User: What is the target, and where does the binder sit on it? These are the sequences.

Target: MSNIVCITNRHLCKEDFLTRIIHIASYHPKAIILREKDMTPEDYLELASQVISICKKYNVKCILHSFSSVATSLKMNAIHLPLPLLRSMSKKERSSFLVLGASCHSVEEAKEAEALGCSYIIVGHIFETDCKKGLPGRGLEFLQNVISSVNIPVYAIGGINETNISQVLHTGADGACLMSSLMSNDNISQLMKK

Starting binder: MEESPAQEILRRFYEEQFAELLAILRFLRDLHDEMEESGEASEEEIEAVEALSAIYTVRFQYMMASYEREFGEDAEDVLEAL

A model of the two together, with the target as the first chain:
Amino acid sequence: MSNIVCITNRHLCKEDFLTRIIHIASYHPKAIILREKDMTPEDYLELASQVISICKKYNVKCILHSFSSVATSLKMNAIHLPLPLLRSMSKKERSSFLVLGASCHSVEEAKEAEALGCSYIIVGHIFETDCKKGLPGRGLEFLQNVISSVNIPVYAIGGINETNISQVLHTGADGACLMSSLMSNDNISQLMKK
Amino acid sequence: MEESPAQEILRRFYEEQFAELLAILRFLRDLHDEMEESGEASEEEIEAVEALSAIYTVRFQYMMASYEREFGEDAEDVLEAL
């Protein structure tokens, strides 16, 4: 069992996307969050159906992202949402999901997400990414502050790789979210040992 | 400087559309919550509000996808600014 959560981005794959998902699922990450924001709901529904099937085969948790209407249509009870969308949902809609997650960028947003009924949060970005300038990471102290401010699981995202993931987990984070390292990396076995 | 005047106008259009759709969804949220709390709305009335929320949610999802295809940028950053 891994402390790794996979965040998808099909545009980063060097091979067929579903083939990549099968490879990742075979290492049994904690979850796969299907984040493909530039699709229509119809195209996302088709893709999500296939990814859900793969995840079931490998006993990996599948979480849909942003497309709450698709999650409802597919009878999925787990979704990850941008905070503005979460804020715009009725109490009944939010409570219809057993697993509700949000992306947070401050202690204040983390507390808000918890109050809105989130089961977990993803907090970022922790480290500066290699190809971006002028976007410094918020750092491990920020991550620790968020962890201490809420009572729900906290996952870290942003600039996390083999060299720093142990530091992230040492803060008490419940796991780390990886996107490009899992989507485009030829060899993920070392990352998945975490 | 990177964007043409036409692209700046198109970006503004998306921002205005996002703001309008969020306002509609928030209104429907508040209406739905009030109907559930009062207990006086009929099932038919609640189902109508739920149907409208679904329609505008789908429209919002289309707008987000269209924005990301057009600008190659994360629509969530725009939403956080609204």

Expert: The target is a bacterial thiamine phosphate synthase/TenI domain-containing protein. Its site includes a charged stretch from R35 to E42, a patch around F67 and S69, and the helices and loops from P82 to K92. The binder is an 82-residue minibinder with three helices. All structures and effects described here are computed predictions, unverified by measurement.

User: Classify the binder variant D74P by predicted affinity: enhancing, reducing or neutral.

Expert: Neutral. D74, in a binder loop, forms salt bridges with target R35 and K37, whereas proline only grazes K37. Those bridges seem to add little, as is common for charge pairs open to water. The starting design remains the baseline.

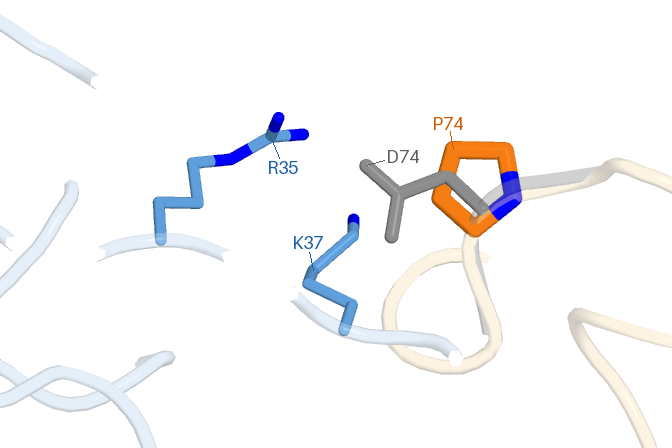
D74P beside target R35 and K37, with the old side chain gray, the new one orange and target residues blue. Throughout, dashed lines are the polar contacts of just the one model drawn; the text counts only contacts that most of the models share.

User: Is predicted binding enhanced by Y56F/E80K?

Expert: No, it is essentially unaltered, and neither substitution is kept. Position 56 on helix 2 has no lasting target contact with either ring. On helix 3, E80 rests against target P84, close to the like-charged E109. Lysine instead meets target H105 and lies near K132 and R138, so it may trade one repulsion for another.

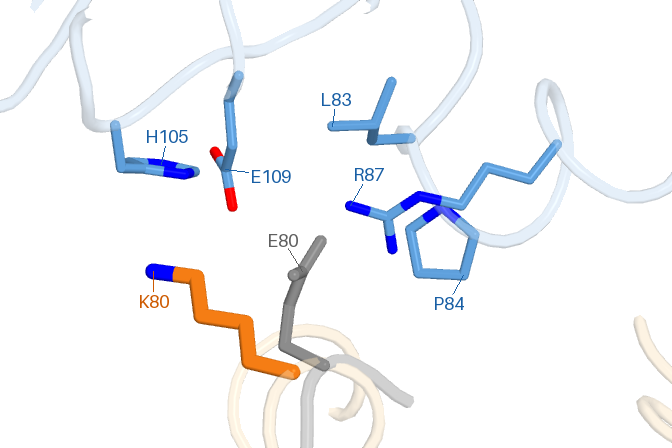
E80K with target L83, P84, R87, H105 and E109.

User: Comment on whether R69N favours or disfavours binding in the model.

Expert: It does neither, so the baseline stands. R69 on helix 2 lies against target D38 and hydrogen-bonds to its backbone. The shorter asparagine hardly reaches D38, which suggests that this bond is dispensable.

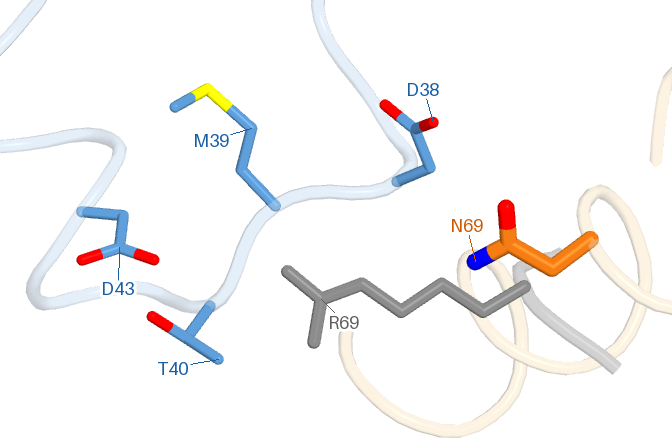
R69N with target D38, M39, T40 and D43.

User: How would you classify A65K for affinity?

Expert: Strongly affinity-reducing in the prediction, and it is dropped. A65 on helix 2 sits against target D38 and M39. With lysine there, the binder cannot be placed reliably on the target. The likely reason is that the helix approaches too closely to leave room for a long, charged side chain.

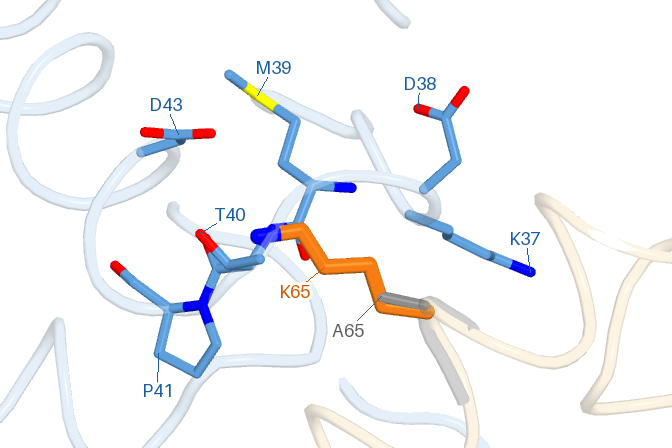
A65K laid onto the baseline pose, with target K37 through P41 and D43.

User: Is E37Y/A65E expected to enhance binding?

Expert: No, predicted binding is diminished, and the pair is set aside. Binder position 37 on helix 1 has no steady partner before or after. E65 keeps the contacts with target D38 and M39 and adds T40, but binder H32 loses its hydrogen bond to target S90. Crowding at 65, with an acid beside target D38, is a plausible cause, though the two substitutions are not separated.

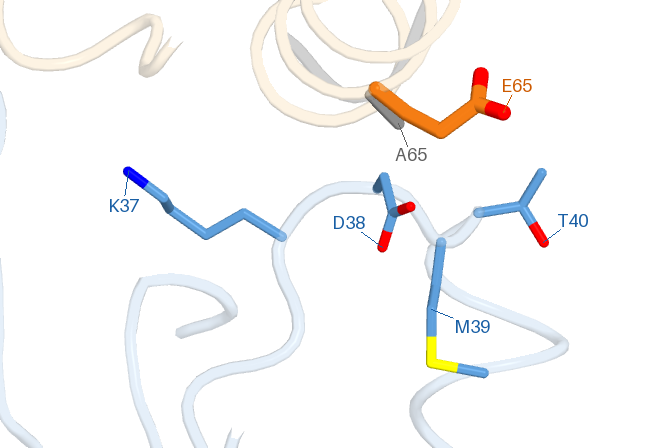
A65E with target K37, D38, M39 and T40.

User: Does R26Y favour or disfavour binding?

Expert: It favours binding in the model and becomes the baseline. R26 on helix 1 only brushes target S88. Tyrosine lies against target R87 and S88 and hydrogen-bonds to the backbone of P84. Binder L25 also gains contact with S88, while binder R29 loses contact with target S90. The benefit may come from the ring's fit, from removing a positive charge near target R87, or both.

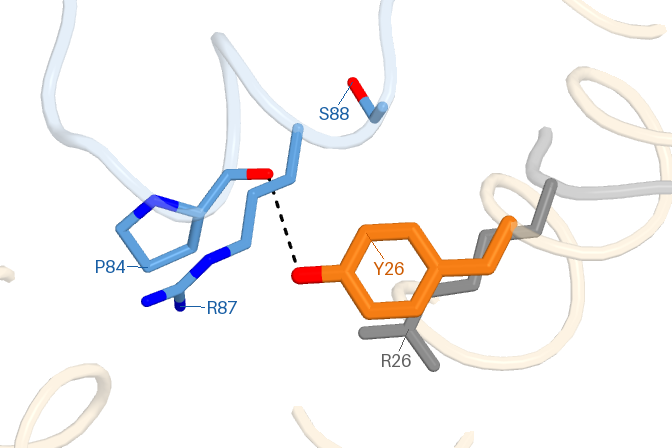
R26Y with target P84, R87 and S88.

User: Classify the predicted effect of R29E on affinity.

Expert: Strongly reducing, so arginine stays. R29 on helix 1 hydrogen-bonds to the backbone of target R87 and lies along R87, S88 and M89. The glutamate variant has no trustworthy bound arrangement. A carboxylate cannot donate that bond, and it may be repelled by backbone carbonyls at the end of the target helix.

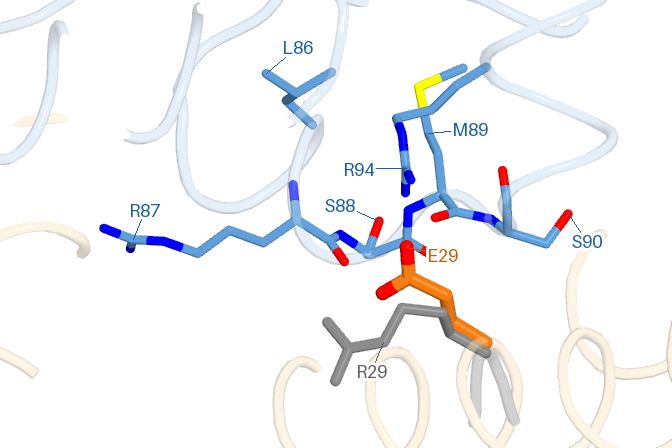
R29E laid onto the baseline pose, with target L86 through S90 and R94.

User: Is binding enhanced by Q61E?

Expert: Yes, it is predicted to be, making R26Y/Q61E the baseline. Q61 on helix 2 touches target F67 and hydrogen-bonds to the S66 backbone. Glutamate keeps the F67 contact and bonds instead to the backbones of target S68 and S69 and the S69 side chain. These serines begin a helix, where free backbone NH groups suit a negative charge, which probably explains the gain. Among smaller shifts, binder M64 now meets target L85, and binder E80 is no longer close to target E109.

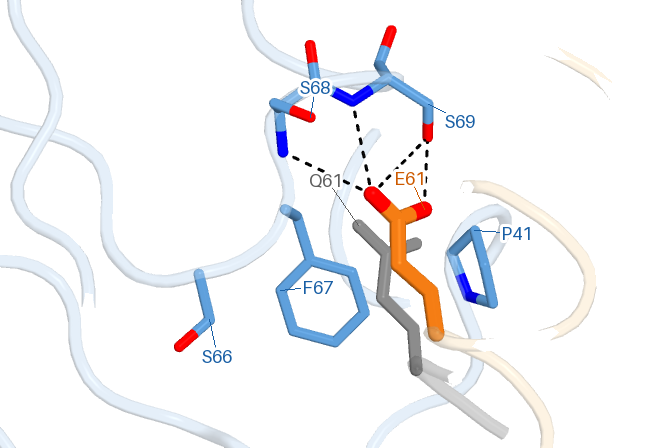
Q61E with target P41, S66, F67, S68 and S69.

User: Comment on whether F60E/D74E favours modelled binding.

Expert: It neither favours nor disfavours it, and is not carried forward. Position 60 on helix 2 touches target L85 as either residue, and the longer loop acid at 74 retains the salt bridges to target R35 and K37. Binder H32 gains a hydrogen bond to target S90 as binder Y26 loses its bond to P84. The ring at 60 appears unnecessary.

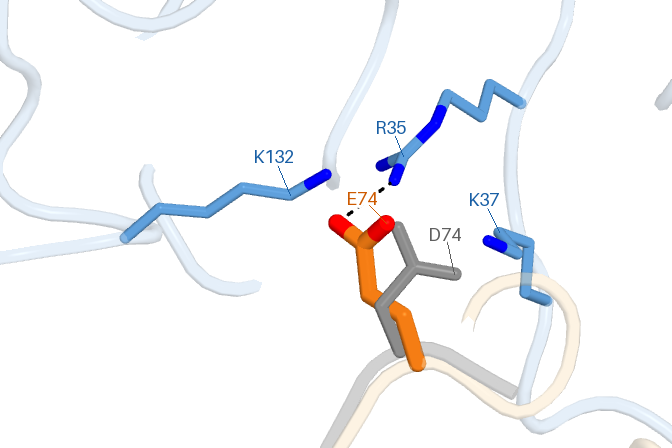
D74E with target R35, K37 and K132.

User: Is E37G affinity-enhancing, affinity-reducing or neutral?

Expert: Neutral, as predicted, so the baseline is unchanged. Binder E37 on helix 1 only skims target K91, and glycine makes no lasting contact, so there seems little to lose. Binder E76 also stops packing against target K37 without evident cost.

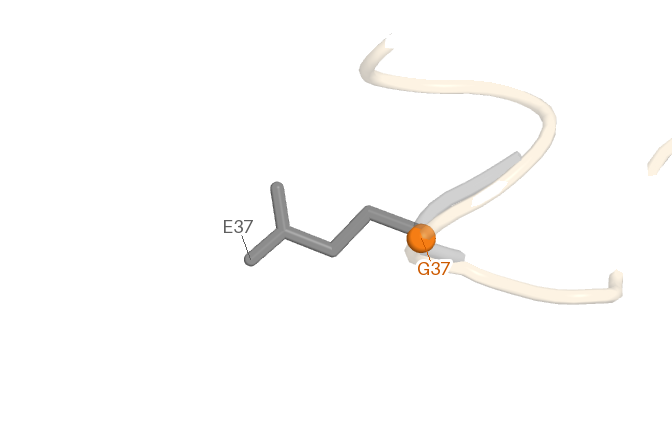
E37G, with no target residue near enough to draw.

User: Does E68Y enhance computed binding?

Expert: No, it is about the same, and tyrosine is not kept. Both side chains at this helix 2 position lie against target K37 and D38. The larger ring finds no new partner, which may be why it adds nothing.

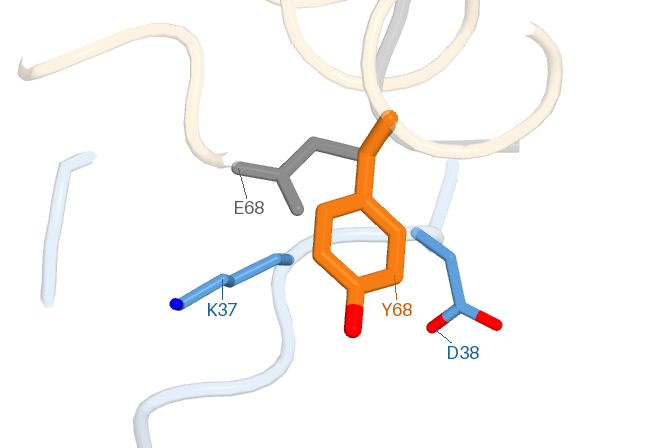
E68Y with target K37 and D38.

User: Does V58G/D77N favour or disfavour binding?

Expert: It disfavours predicted binding and is dropped. V58 on helix 2 has a faint contact with target S69 that glycine lacks, and on helix 3 asparagine gives up the salt bridge from D77 to target K132. Binder Y26 also loses its bond to target P84, although binder H32 gains one to S90. Either the missing bridge or glycine's tendency to loosen a helix could be responsible.

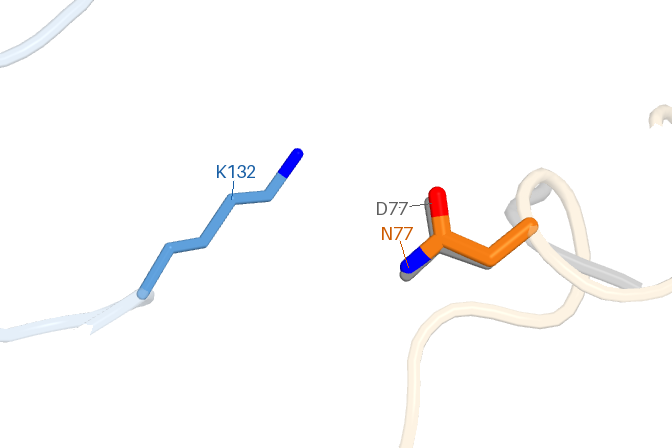
D77N with target K132.

User: Classify R29L/T57H by expected affinity.

Expert: Strongly reducing, and the baseline holds. Leucine at 29 touches target S88 and S90 but loses arginine's backbone bond to R87 and its contact with M89. On helix 2, T57 scarcely reaches target S68, while histidine hydrogen-bonds to S88. Binder H32 loses its packing against target S90 and K92, and binder D33 against S90. This suggests that part of helix 1 is displaced, but either substitution could cause it.

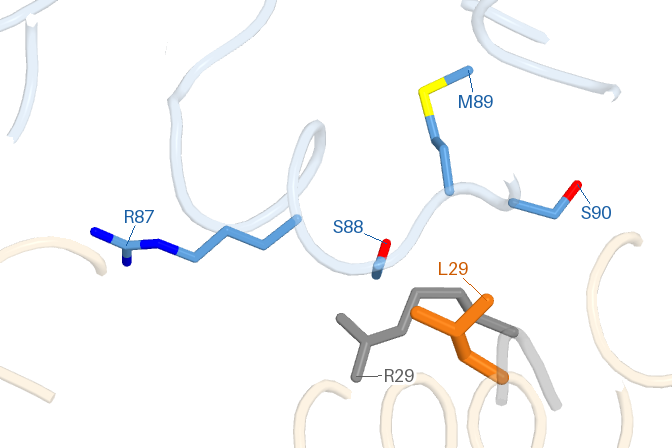
R29L with target R87, S88, M89 and S90.

User: Is binding enhanced by Q7R/Y26D?

Expert: No, the prediction is essentially unaltered, and neither is retained. Position 7 on helix 1 has no steady target contact either way. Aspartate at 26 replaces tyrosine's contacts with target P84, R87 and S88 by a hydrogen bond to S88. Since a small acid seems to serve about as well, the earlier gain may owe something to removing arginine.

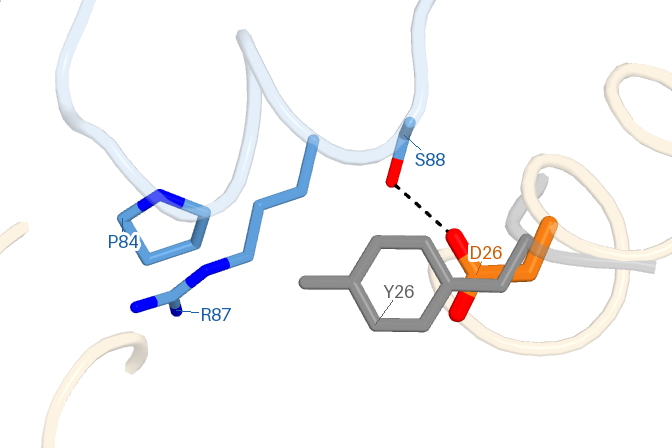
Y26D with target P84, R87 and S88.

User: Comment on whether F60L/E68V favours or disfavours binding.

Expert: It favours predicted binding, and both substitutions join the baseline. These helix 2 positions keep their partners: target L85 for 60, and K37 and D38 for 68. Binder E76 switches its salt bridge from target K37 to R35, and binder E80 loses a hydrogen bond to target H105. Leucine may fit L85 better, and valine removes a negative charge near D38, but the contacts do not show which matters.

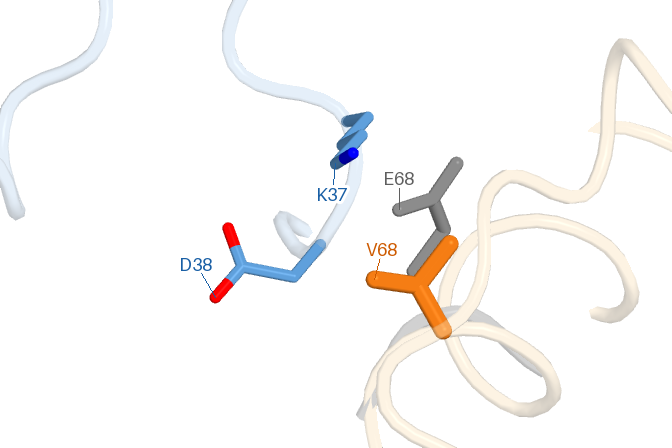
E68V with target K37 and D38.

User: How does Y26I/L79E classify for predicted affinity?

Expert: Affinity-reducing, so it is left out. Isoleucine at 26 touches target S88 but lacks tyrosine's R87 contact and P84 backbone bond. L79 on helix 3 rests on target P84, a nonpolar contact that glutamate abandons. Binder D74 and E76 also lose their salt bridges to target R35. Releasing P84 at both positions may loosen this region, though neither substitution can be blamed alone.

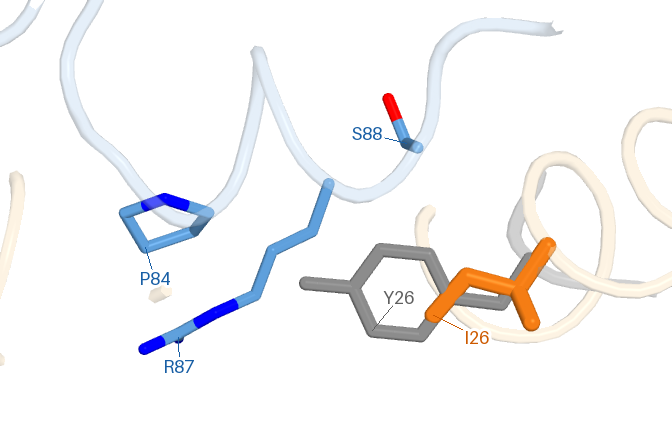
Y26I with target P84, R87 and S88.

User: Is modelled binding enhanced by E50R?

Expert: No, it is essentially unaltered, and E50 stays. This helix 2 glutamate forms a salt bridge with target K92, while arginine has no stable partner. Binder H32 exchanges its K92 contact for a hydrogen bond to target S90. The bridge seems either minor or compensated.

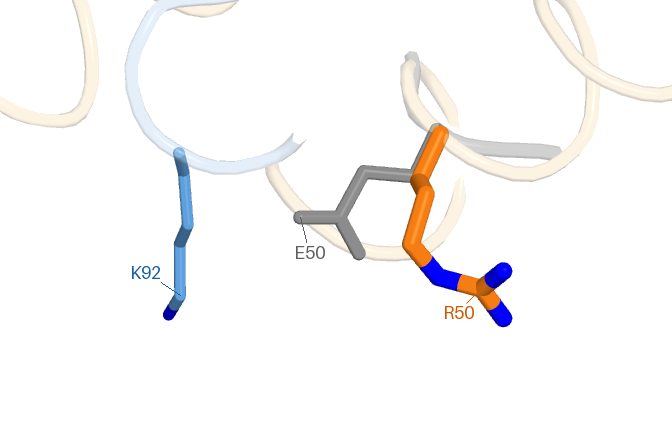
E50R with target K92.

User: Does R29S favour or disfavour binding?

Expert: It does neither in the prediction, and the baseline stays. Serine loses the backbone bond to target R87 but touches M89 and S90, while binder L79 replaces L60 as a contact of target L85. Arginine therefore appears nonessential on this baseline. The earlier setbacks may reflect what was introduced: a negative charge in one, and leucine or its companion H57 in the other.

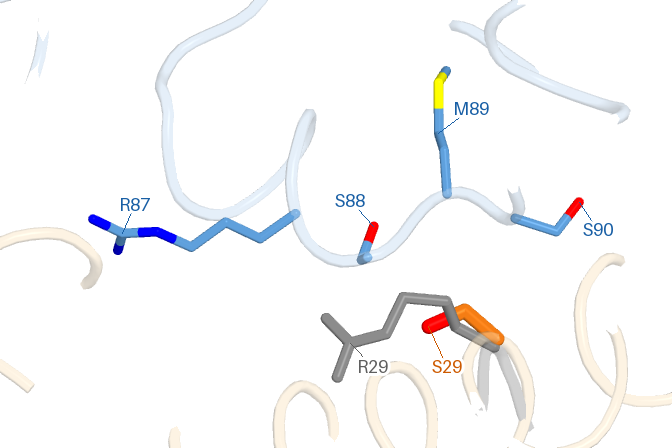
R29S with target R87, S88, M89 and S90.

User: Which design is best overall?

Expert: The one carrying R26Y/F60L/Q61E/E68V. Its predicted binding is far better than that of the start, and its interface is modelled with confidence.

Its sequence is: MEESPAQEILRRFYEEQFAELLAILYFLRDLHDEMEESGEASEEEIEAVEALSAIYTVRLEYMMASYVREFGEDAEDVLEAL

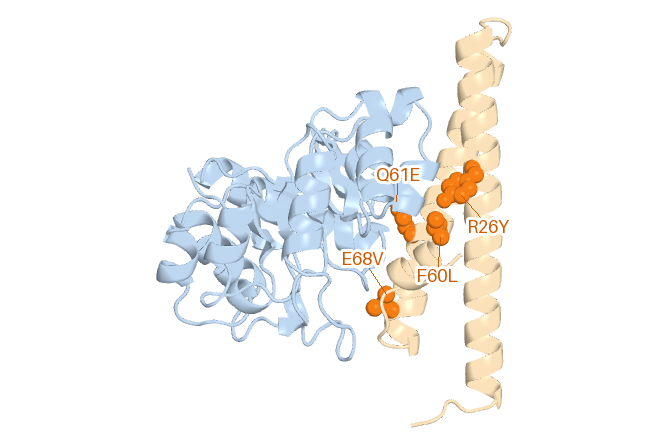
The whole final complex, with the target pale blue, the binder pale orange and side chains that differ from the start as orange spheres.

User: What does this target want from a binder?

Expert: The predictions favour a helix 2 with glutamate at 61, accepting hydrogen bonds from target S68 and S69, and a small alanine at 65 against target D38 and M39. Leucine at 60 and valine at 68 are favoured as a pair. Binder Y62 also contacts target T40 to E42, though no variant tests it.

On helix 1, they favour tyrosine over arginine at 26, with aspartate apparently tolerated, and arginine or serine at 29, keeping binder H32 and D33 against target S90 to K92. On helix 3, a nonpolar L79 on target P84 and an acidic D77 near target K132 look worth preserving, although that evidence comes from paired substitutions. The salt bridges from binder 50 and 74 and the hydrogen bond from 69 each seem expendable.

The predictions argue most clearly against glutamate at 29 and long, charged side chains at 65. The pair R29L/T57H is also strongly disfavoured, and glycine at 58, within helix 2, deserves caution.